Designing a minibinder for a SpoIIAA-like protein

A lone tryptophan stands out among the phenylalanines, methionines and leucines of the largely hydrophobic site on this target, a SpoIIAA-like protein from Thalassovita mediterranea. The binder has 82 residues in three helices. All structures and binding outcomes here are computed predictions, not laboratory measurements.

Target sequence: MLTVTKPQENRIDITLSGKIDATTMRQGLDDLLSLSEGITNGVMMYRIPDFAMPSFAAIGVEMTRLPALFGLLTKFDRCAVLTDAAWLKSAAEMKGSLFGGIDIKAFDLDQNEEAEAWLKA

Starting binder sequence: SEDKIVFFFFLRFKFAFGYLKEEKKKNGEDEEITEEEFEELSEKLGEFILEVLKEQGVKNPRRIVRRLKRLFREFYEEKKKQ

Backbone model:
Amino acid sequence: MLTVTKPQENRIDITLSGKIDATTMRQGLDDLLSLSEGITNGVMMYRIPDFAMPSFAAIGVEMTRLPALFGLLTKFDRCAVLTDAAWLKSAAEMKGSLFGGIDIKAFDLDQNEEAEAWLKA
Amino acid sequence: SEDKIVFFFFLRFKFAFGYLKEEKKKNGEDEEITEEEFEELSEKLGEFILEVLKEQGVKNPRRIVRRLKRLFREFYEEKKKQ
């Protein structure tokens, strides 16, 4: 499952759960790019309740969207990643100031208020 | 810009590295990534990134891959100390 919603003007919410095939990846990325049009200084909440490696075909679809995805990095300041997988929390964190990208901070799945507060800081 | 490319692929490396450790753990293996495993991951990912950057028409793709491999090595060395 890969769902993308825009609950607020400069806010994108993503849920990634389970294995992603090429069709699902294509739909999710196209929704992400479409819903992100016009966003500046946006924030993202990214929930990963059940991670599974995407299929090789799904990874291929992502690669066909790379120029647009690189452009997406300029639209957002912060991304909160919510997952209970310790390895995924460790891997996901990035300091955007060092690479000119977005800040990514990890939270447990039950830390909605903490993640919301960090996105607004 | 080059920094966005580096950001994107370095994040992907961190995911691949963490995933490999997790898979080893699930298989009852020592989860520590060996030098040989690191070199294989770094080379394979570097070759993949090079092909992607060439196909996208990115300038100086080999130099970007060299920068990324340096970051991969620095990350690996830092993790060994933890």
């Amino acid at each position: 499952m890969l769902t993308v919603t825009k609950p607020q003007e400069n806010r994108i919410d993503i849920t990634l759960s389970g294995k992603i095939d090429a069709t699902t990846m294509r739909q999710g990325l196209d929704d992400l790019l479409s819903l992100s049009e016009g966003i500046t200084n946006g924030v993202m909440m990214y929930r990963i309740p059940d991670f599974a490696m995407p299929s090789f075909a799904a990874i291929g679809v992502e690669m066909t969207r790379l120029p647009a995805l690189f452009g997406l990095l300029t639209k957002f300041d912060r991304c909160a990643v919510l997952t209970d997988a310790a390895w995924l929390k460790s891997a996901a964190e990035m300091k955007g100031s060092l690479f000119g990208g977005i800040d990514i901070k990890a939270f447990d799945l039950d830390q909605n208020e903490e993640a919301e507060a960090w996105l607004k800081a | 810009s080059e920094d966005k490319i580096v950001f994107f692929f370095f994040l992907r490396f961190k995911f691949a590295f963490g995933y490999l450790k997790e898979e080893k753990k699930k298989n009852g293996e020592d989860e520590e990534i060996t030098e040989e495993e690191f070199e294989e991951l770094s080379e394979k990912l570097g070759e993949f990134i090079l092909e992607v950057l060439k196909e996208q028409g990115v300038k100086n793709p080999r130099r970007i891959v060299r920068r990324l491999k340096r970051l991969f090595r620095e990350f690996y060395e830092e993790k060994k100390k933890q």

Each step alters the working design, the best so far, and is compared with it. Residues belong to the binder unless marked as the target's.

Step 1. What happens with tyrosine in place of Lys21 in helix 1 and serine in place of Thr34 in a loop? Result: The variant ranks far worse and is dropped. Neither original residue is in steady contact with the target, and the variant cannot be placed reliably, so contacts do not explain the loss.

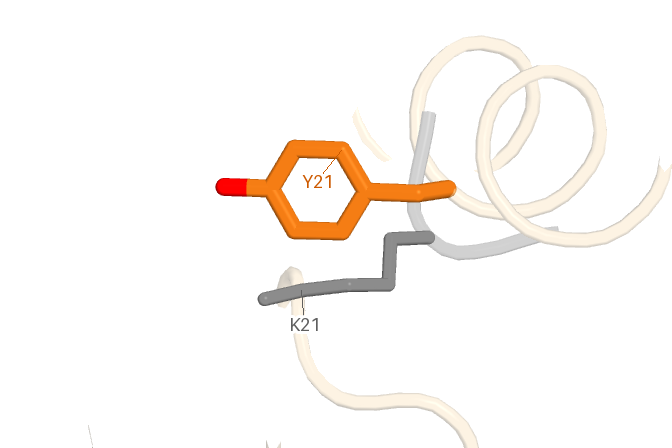
Tyrosine in place of Lys21, with the old side chain gray and the new one orange; target residues, blue in close-ups, are too distant to appear here. Only one of the repeated predictions is pictured each time, with dashes for its possible hydrogen bonds; some don't hold up in repeat predictions, and the text doesn't count them.

Step 2. How does helix 1 take glutamate in place of Asp3 and phenylalanine in place of Lys14? Result: Predicted affinity is far lower, with no trustworthy pose. Asp3 only grazes the target, but Lys14 hydrogen-bonds to the backbone of target Ala91 and Glu93. Phenylalanine's side chain cannot make those bonds, a plausible cause, though it is not tested alone.

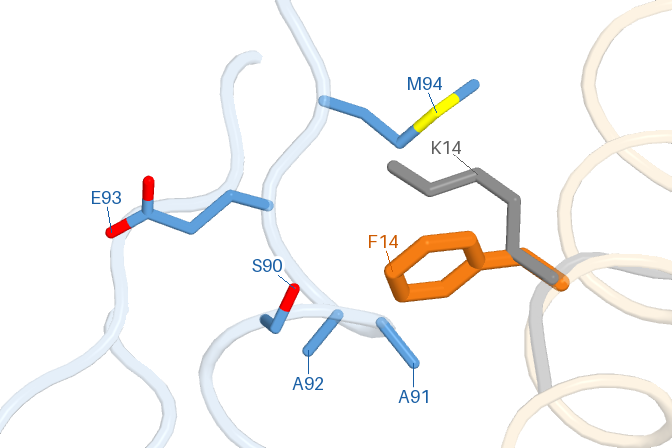
Phenylalanine in place of Lys14, overlaid on the earlier pose beside target Ala91, Glu93 and Met94.

Step 3. What follows from lysine in place of Phe9, tryptophan in place of Phe10 and phenylalanine in place of Leu71? Result: This scores far below the working design, and its placement is uncertain. Originally, Phe10 in helix 1 and Leu71 in helix 3 both rest on target Phe99, while Phe9 brushes target Leu66 and Phe70. Larger side chains may crowd the first patch, and a charge may suit the second poorly.

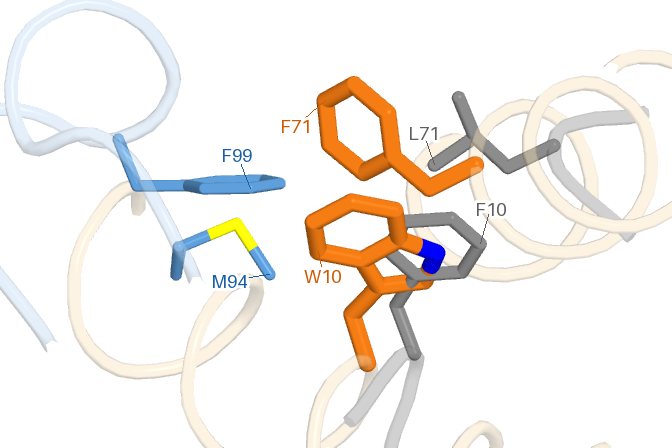
Tryptophan in place of Phe10 and phenylalanine in place of Leu71, with target Met94 and Phe99.

Step 4. What does isoleucine in place of Phe15 do in helix 1? Result: The variant ranks better and becomes the working design. The phenylalanine lies against target Leu88, Ala91 and Ala92, whereas isoleucine meets target Phe51 and Trp87. A compact, branched side chain seems to fit well against these aromatic rings.

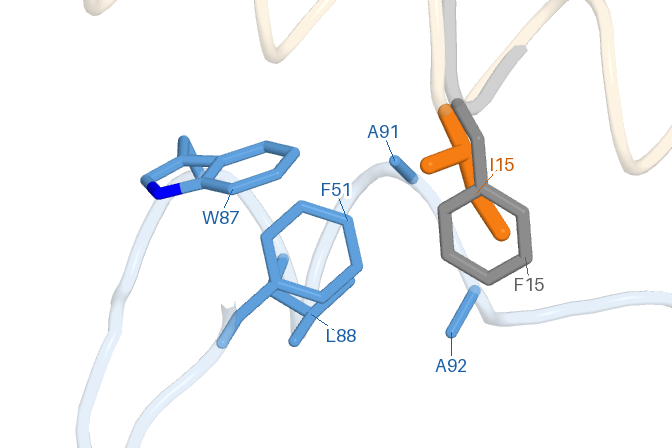
Isoleucine in place of Phe15, among target Phe51, Trp87, Leu88, Ala91 and Ala92.

Step 5. What about glutamate in place of Asp3, phenylalanine in place of Ile15 and glutamate in place of Gln56? Result: The combination underperforms badly in silico. Position 15 returns to its former partners, position 56 in helix 2 loses target Pro67, and Phe8 loses target Met63. Position 3 still just grazes target Phe99. Undoing step 4 probably accounts for part of the fall.

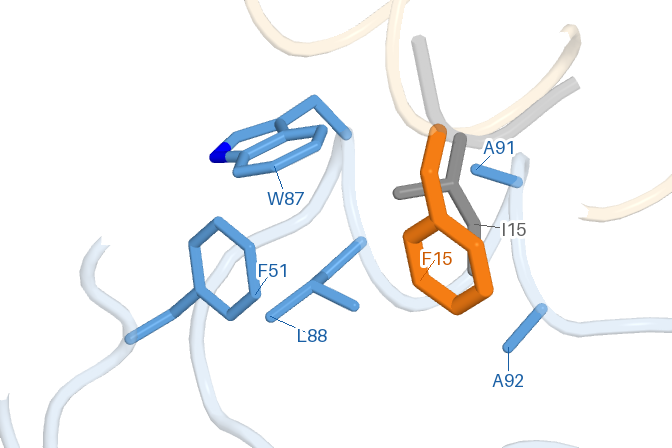
Phenylalanine in place of Ile15, with target Phe51, Trp87, Leu88, Ala91 and Ala92.

Step 6. How does the binder fare with tyrosine in place of Asp3, leucine in place of Ile5 and lysine in place of Phe7? Result: It ranks far worse, and no dependable complex emerges. In the working design, Ile5 touches target Phe70, and Phe7 reaches from helix 1 into a pocket of target Leu73, Met94, Phe99, Ile102 and Ile104. Burying a charge there should be costly, making lysine the likeliest, though unproven, cause.

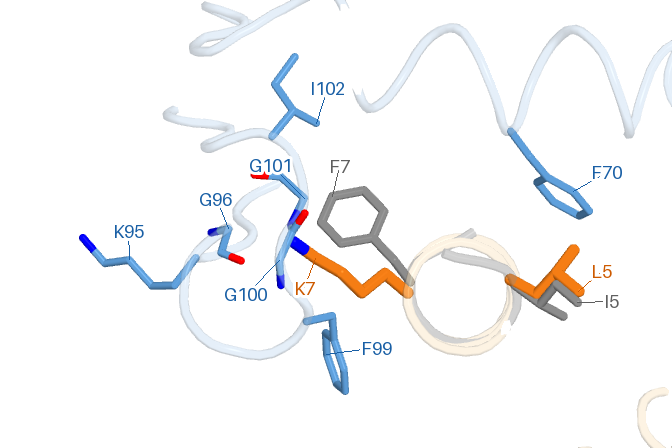
Lysine in place of Phe7 and leucine in place of Ile5, overlaid on the earlier pose near target Phe70, Phe99 and Ile102.

Step 7. What is the effect of valine in place of Phe8 in helix 1? Result: Predicted affinity is lower. The ring spans target Glu62, Met63, Leu66 and Phe70, of which valine keeps only Phe70, and Lys4 also loses target Thr74. Valine appears too short to cover this surface.

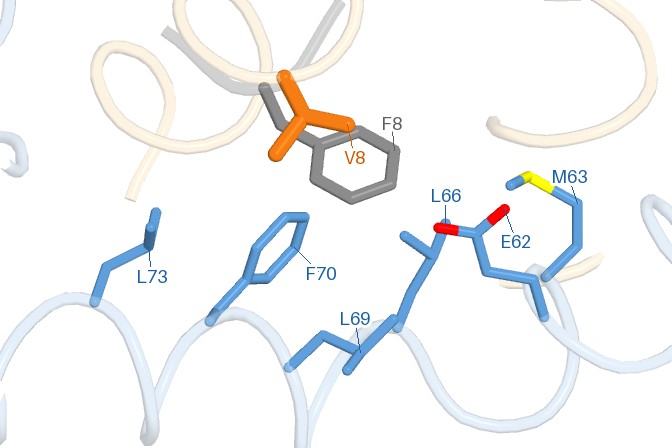
Valine in place of Phe8, facing target Glu62, Met63, Leu66 and Phe70.

Step 8. What comes of methionine in place of Phe7 and glutamine in place of Glu22? Result: The pair scores far below the working design. Glutamine preserves the contact with target Trp87, but methionine misses target Leu73 and Ile104. Phe8 also loses target Met63, and Phe10 and Lys14 stop packing against target Met94. A flexible chain may fill the pocket less well than a ring, loosening its neighbours.

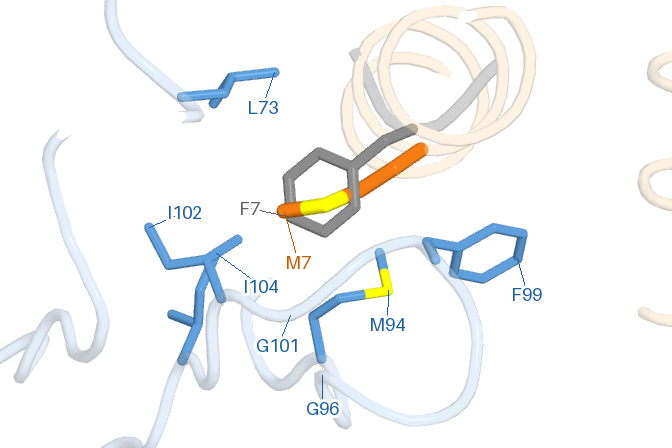
Methionine in place of Phe7, with target Leu73, Met94, Phe99, Ile102 and Ile104.

Step 9. How do glutamate in place of Asp3, tyrosine in place of Phe7 and arginine in place of Lys14 perform? Result: Together they rank far worse, leaving the pose in doubt. Tyrosine would bring a hydroxyl into the nonpolar pocket, and arginine might disturb the hydrogen bond from Lys14 to the backbone of target Glu93. Their effects cannot be separated here.

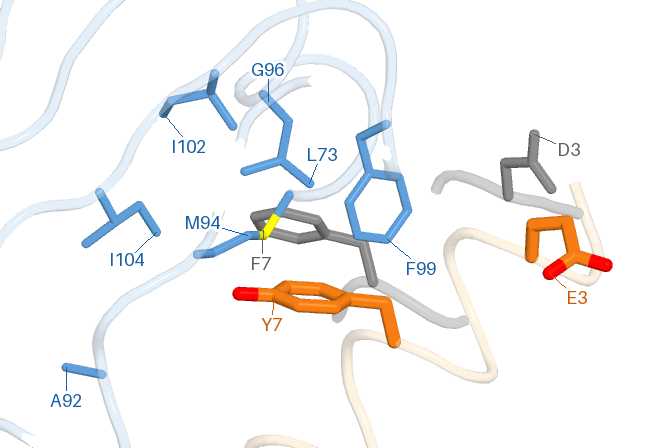
Tyrosine in place of Phe7 and glutamate in place of Asp3, near target Leu73, Met94, Phe99 and Ile102.

Step 10. What happens with tryptophan in place of Phe7 and, in helix 3, isoleucine in place of Lys79? Result: Predicted affinity is much lower. Tryptophan retains only target Phe99 from the pocket, and position 79 loses its faint touch on target Ser90. Lys4 and Val6 lose packing too, although Tyr19 and Phe48 gain some. The double ring is probably too large for the pocket.

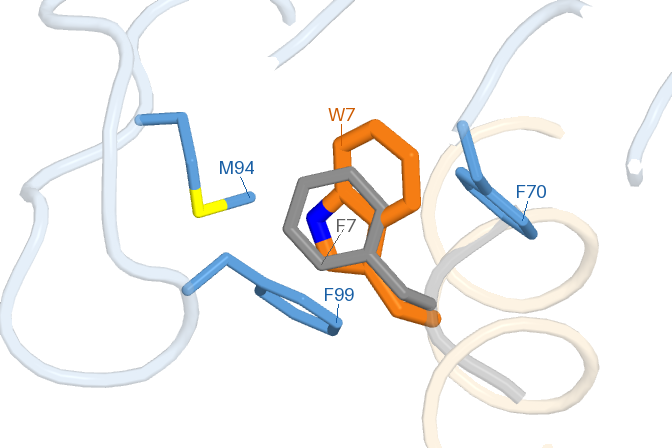
Tryptophan in place of Phe7, with the binders superimposed beside target Phe70, Met94 and Phe99.

Step 11. What about arginine in place of Lys4, leucine in place of Ile5 and tyrosine in place of Leu71? Result: The variant underperforms in silico. Each position keeps its target partners: Phe70, Leu73 and Thr74 for position 4, Phe70 for 5 and Phe99 for 71. Phe10 gains target Leu98 while Phe7 loses target Ile104, perhaps a sign of shallower seating in the pocket.

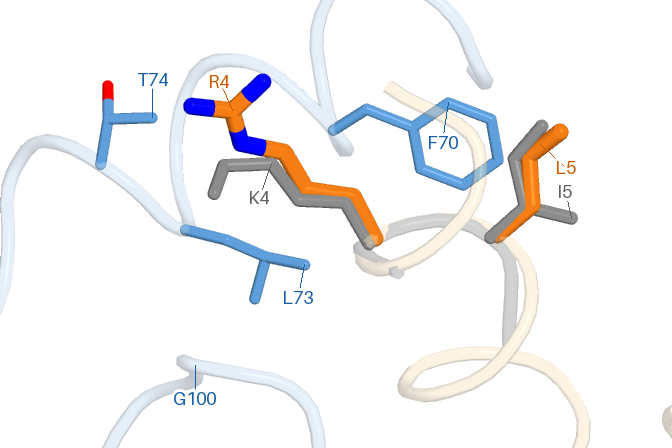
Arginine in place of Lys4 and leucine in place of Ile5, beside target Phe70, Leu73 and Thr74.

Step 12. What does leucine in place of Glu22 do, late in helix 1? Result: It scores far below the working design, with no reliable placement on the target. Glu22 lies against target Trp87, which leucine could also do in principle, so the contact offers little explanation. The position may favor a polar side chain.

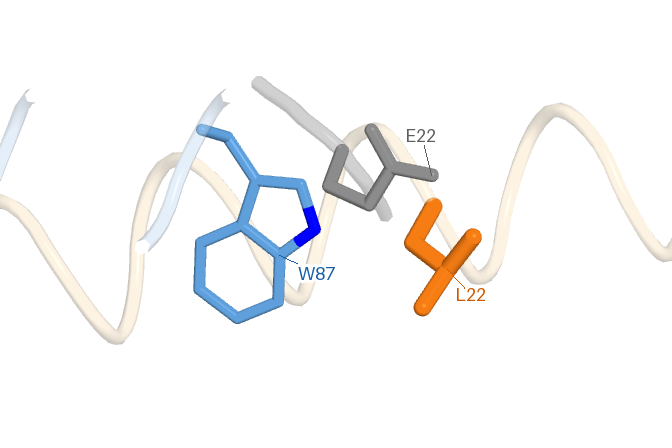
Leucine in place of Glu22, next to target Trp87.

Step 13. How does tryptophan in place of Phe8 fare? Result: The design ranks worse. Tryptophan keeps target Leu66 and Phe70 and adds Leu73, but gives up Glu62 and Met63. The binder's Val52 loses target Met63 as well. Since valine also falls short, phenylalanine's shape seems to matter more than bulk.

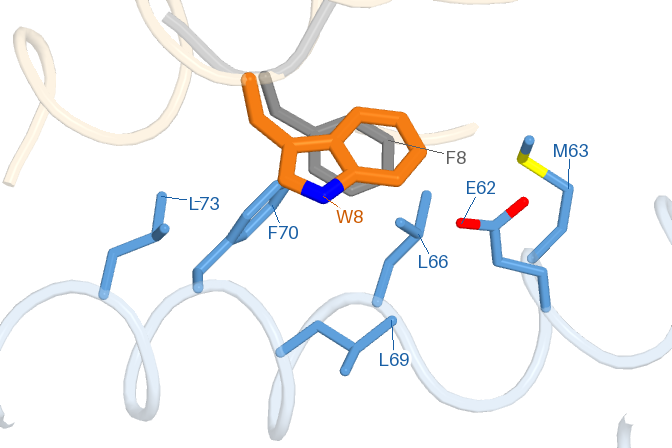
Tryptophan in place of Phe8, with target Glu62, Met63, Leu66, Phe70 and Leu73.

Step 14. How does helix 2 take lysine in place of Glu51 and histidine in place of Gln56? Result: Predicted affinity is higher, and both substitutions are carried forward. Glutamine touches only target Pro67; histidine keeps it, adds target Leu66 and hydrogen-bonds to the backbone of target Met63. A ring that both packs and donates a hydrogen bond may suit this spot. Position 51 has no lasting contact before or after, but its charge reversal could contribute.

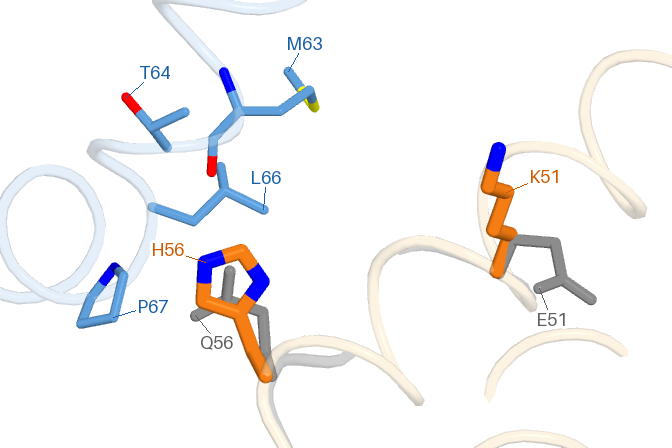
Histidine in place of Gln56 and lysine in place of Glu51, with target Met63, Thr64, Leu66 and Pro67.

Step 15. What follows from asparagine in place of Asp3, alanine in place of Val52 and tyrosine in place of Phe75, one in each helix? Result: The variant outperforms the working design in silico and replaces it. Asn3 settles against target Phe99, Ala52 only skims target Met63 where valine packed, and position 75 stays off the interface. Lys4 trades target Thr74 for a hydrogen bond to the backbone of target Gly100, and Phe9 now packs against target Leu66. Less charge at 3 or less bulk at 52 may allow a closer fit, but neither is isolated.

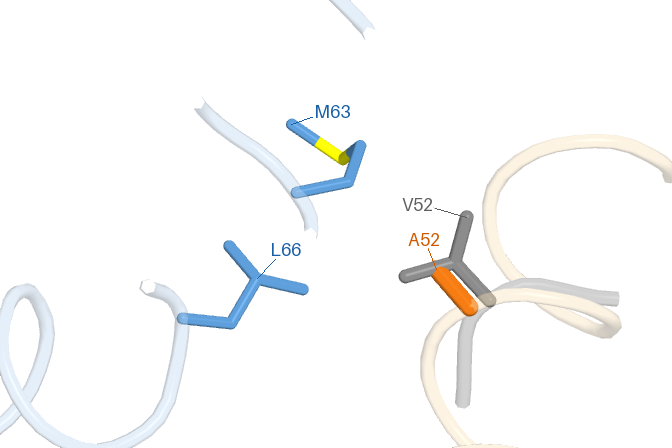
Alanine in place of Val52, near target Met63 and Leu66.

Step 16. What does phenylalanine in place of Ile15 do on its own in this setting? Result: It scores below the working design. The ring again exchanges target Phe51 and Trp87 for Leu88, Ala91 and Ala92, while the binder's Lys4 regains target Thr74. This supports the reading of step 4, that the aromatic pair is the more useful partner.

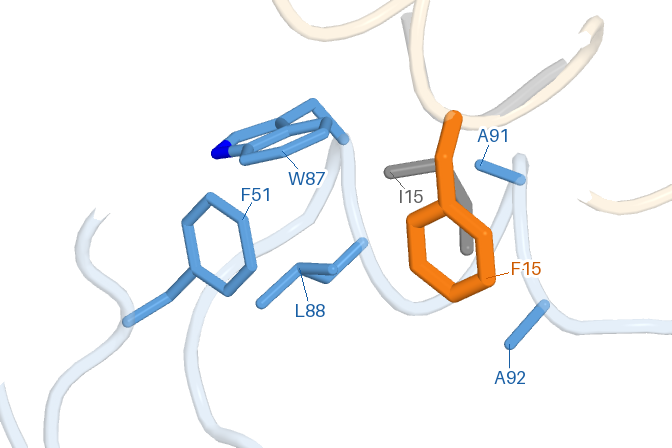
Phenylalanine in place of Ile15, amid target Phe51, Trp87, Leu88, Ala91 and Ala92.

Step 17. What comes of glutamate in place of Leu11, glycine in place of Arg67 and phenylalanine in place of Leu71? Result: Predicted affinity is far lower. The binder shifts, position 11 leaves target Ala92 and Met94, and positions 3, 67 and 71 part from target Phe99. Lys4 also loses target Leu73 and Gly100. A charge on the nonpolar face of helix 1, a helix-weakening glycine or crowding at 71 could each be responsible.

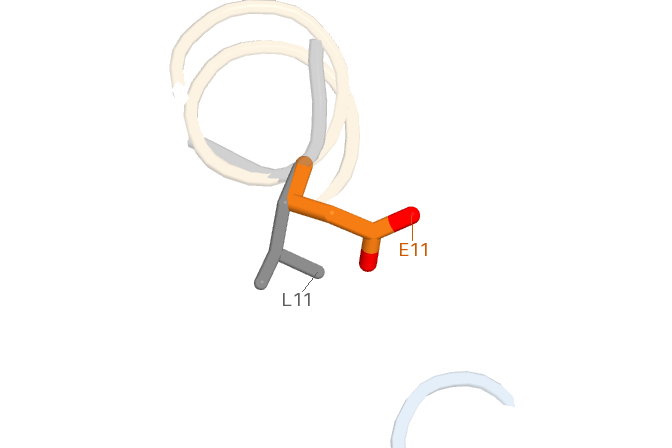
Glutamate in place of Leu11, with the binders superimposed and no target residue near enough to draw.

Step 18. What happens in helix 1 with tyrosine in place of Phe10 and tryptophan in place of Tyr19? Result: The variant ranks about the same and is not adopted. Position 10 still meets target Met94 and Phe99, and position 19 still meets target Phe51, Met53 and Trp87. Lys4 swaps its bond to target Gly100 for contact with Thr74. Both positions appear to tolerate these aromatic exchanges, at least together.

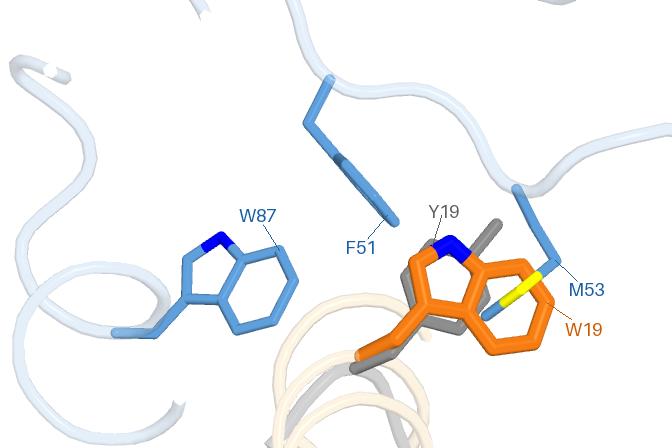
Tryptophan in place of Tyr19, against target Phe51, Met53 and Trp87.

The best design overall comes from step 15. It carries Asn3, Ile15, Lys51, Ala52, His56 and Tyr75, ranks far better than the start, and has a confidently predicted interface.

Final binder sequence: SENKIVFFFFLRFKIAFGYLKEEKKKNGEDEEITEEEFEELSEKLGEFILKALKEHGVKNPRRIVRRLKRLFREYYEEKKKQ

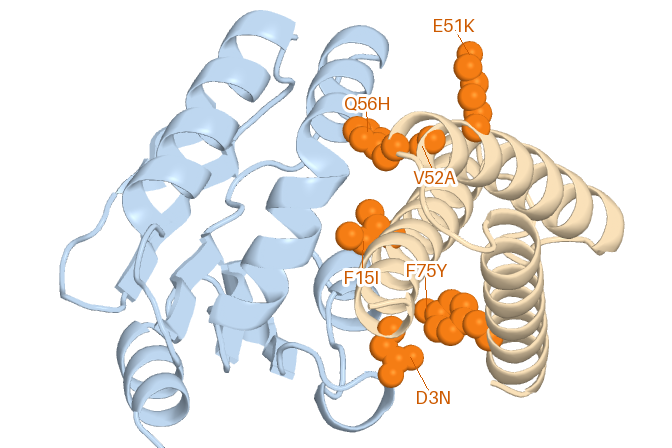
The final complex, with the target pale blue, the binder pale orange and side chains that differ from the start as orange spheres.

The predictions favor a binder whose first helix lays a closely fitted hydrophobic face on this target. They prefer phenylalanine at 7, in the pocket between target Leu73, Met94, Phe99, Ile102 and Ile104, and at 8, across target Met63, Leu66 and Phe70. Isoleucine at 15 and an aromatic ring at 19 cover target Phe51 and Trp87, while Phe10, Leu11 and Leu71 pack around target Met94 and Phe99.

Around this core, the favored design has Lys4, Lys14 and His56 hydrogen-bonding to the target's backbone, Arg12 forming a salt bridge with target Glu62, and Glu22 beside target Trp87. Single substitutions argue against valine or tryptophan at 8, phenylalanine at 15 and leucine at 22. Combined substitutions suggest, less firmly, that the predictions also disfavor replacing Phe7 or Lys14, putting charges on the hydrophobic face, or placing an aromatic ring at 71.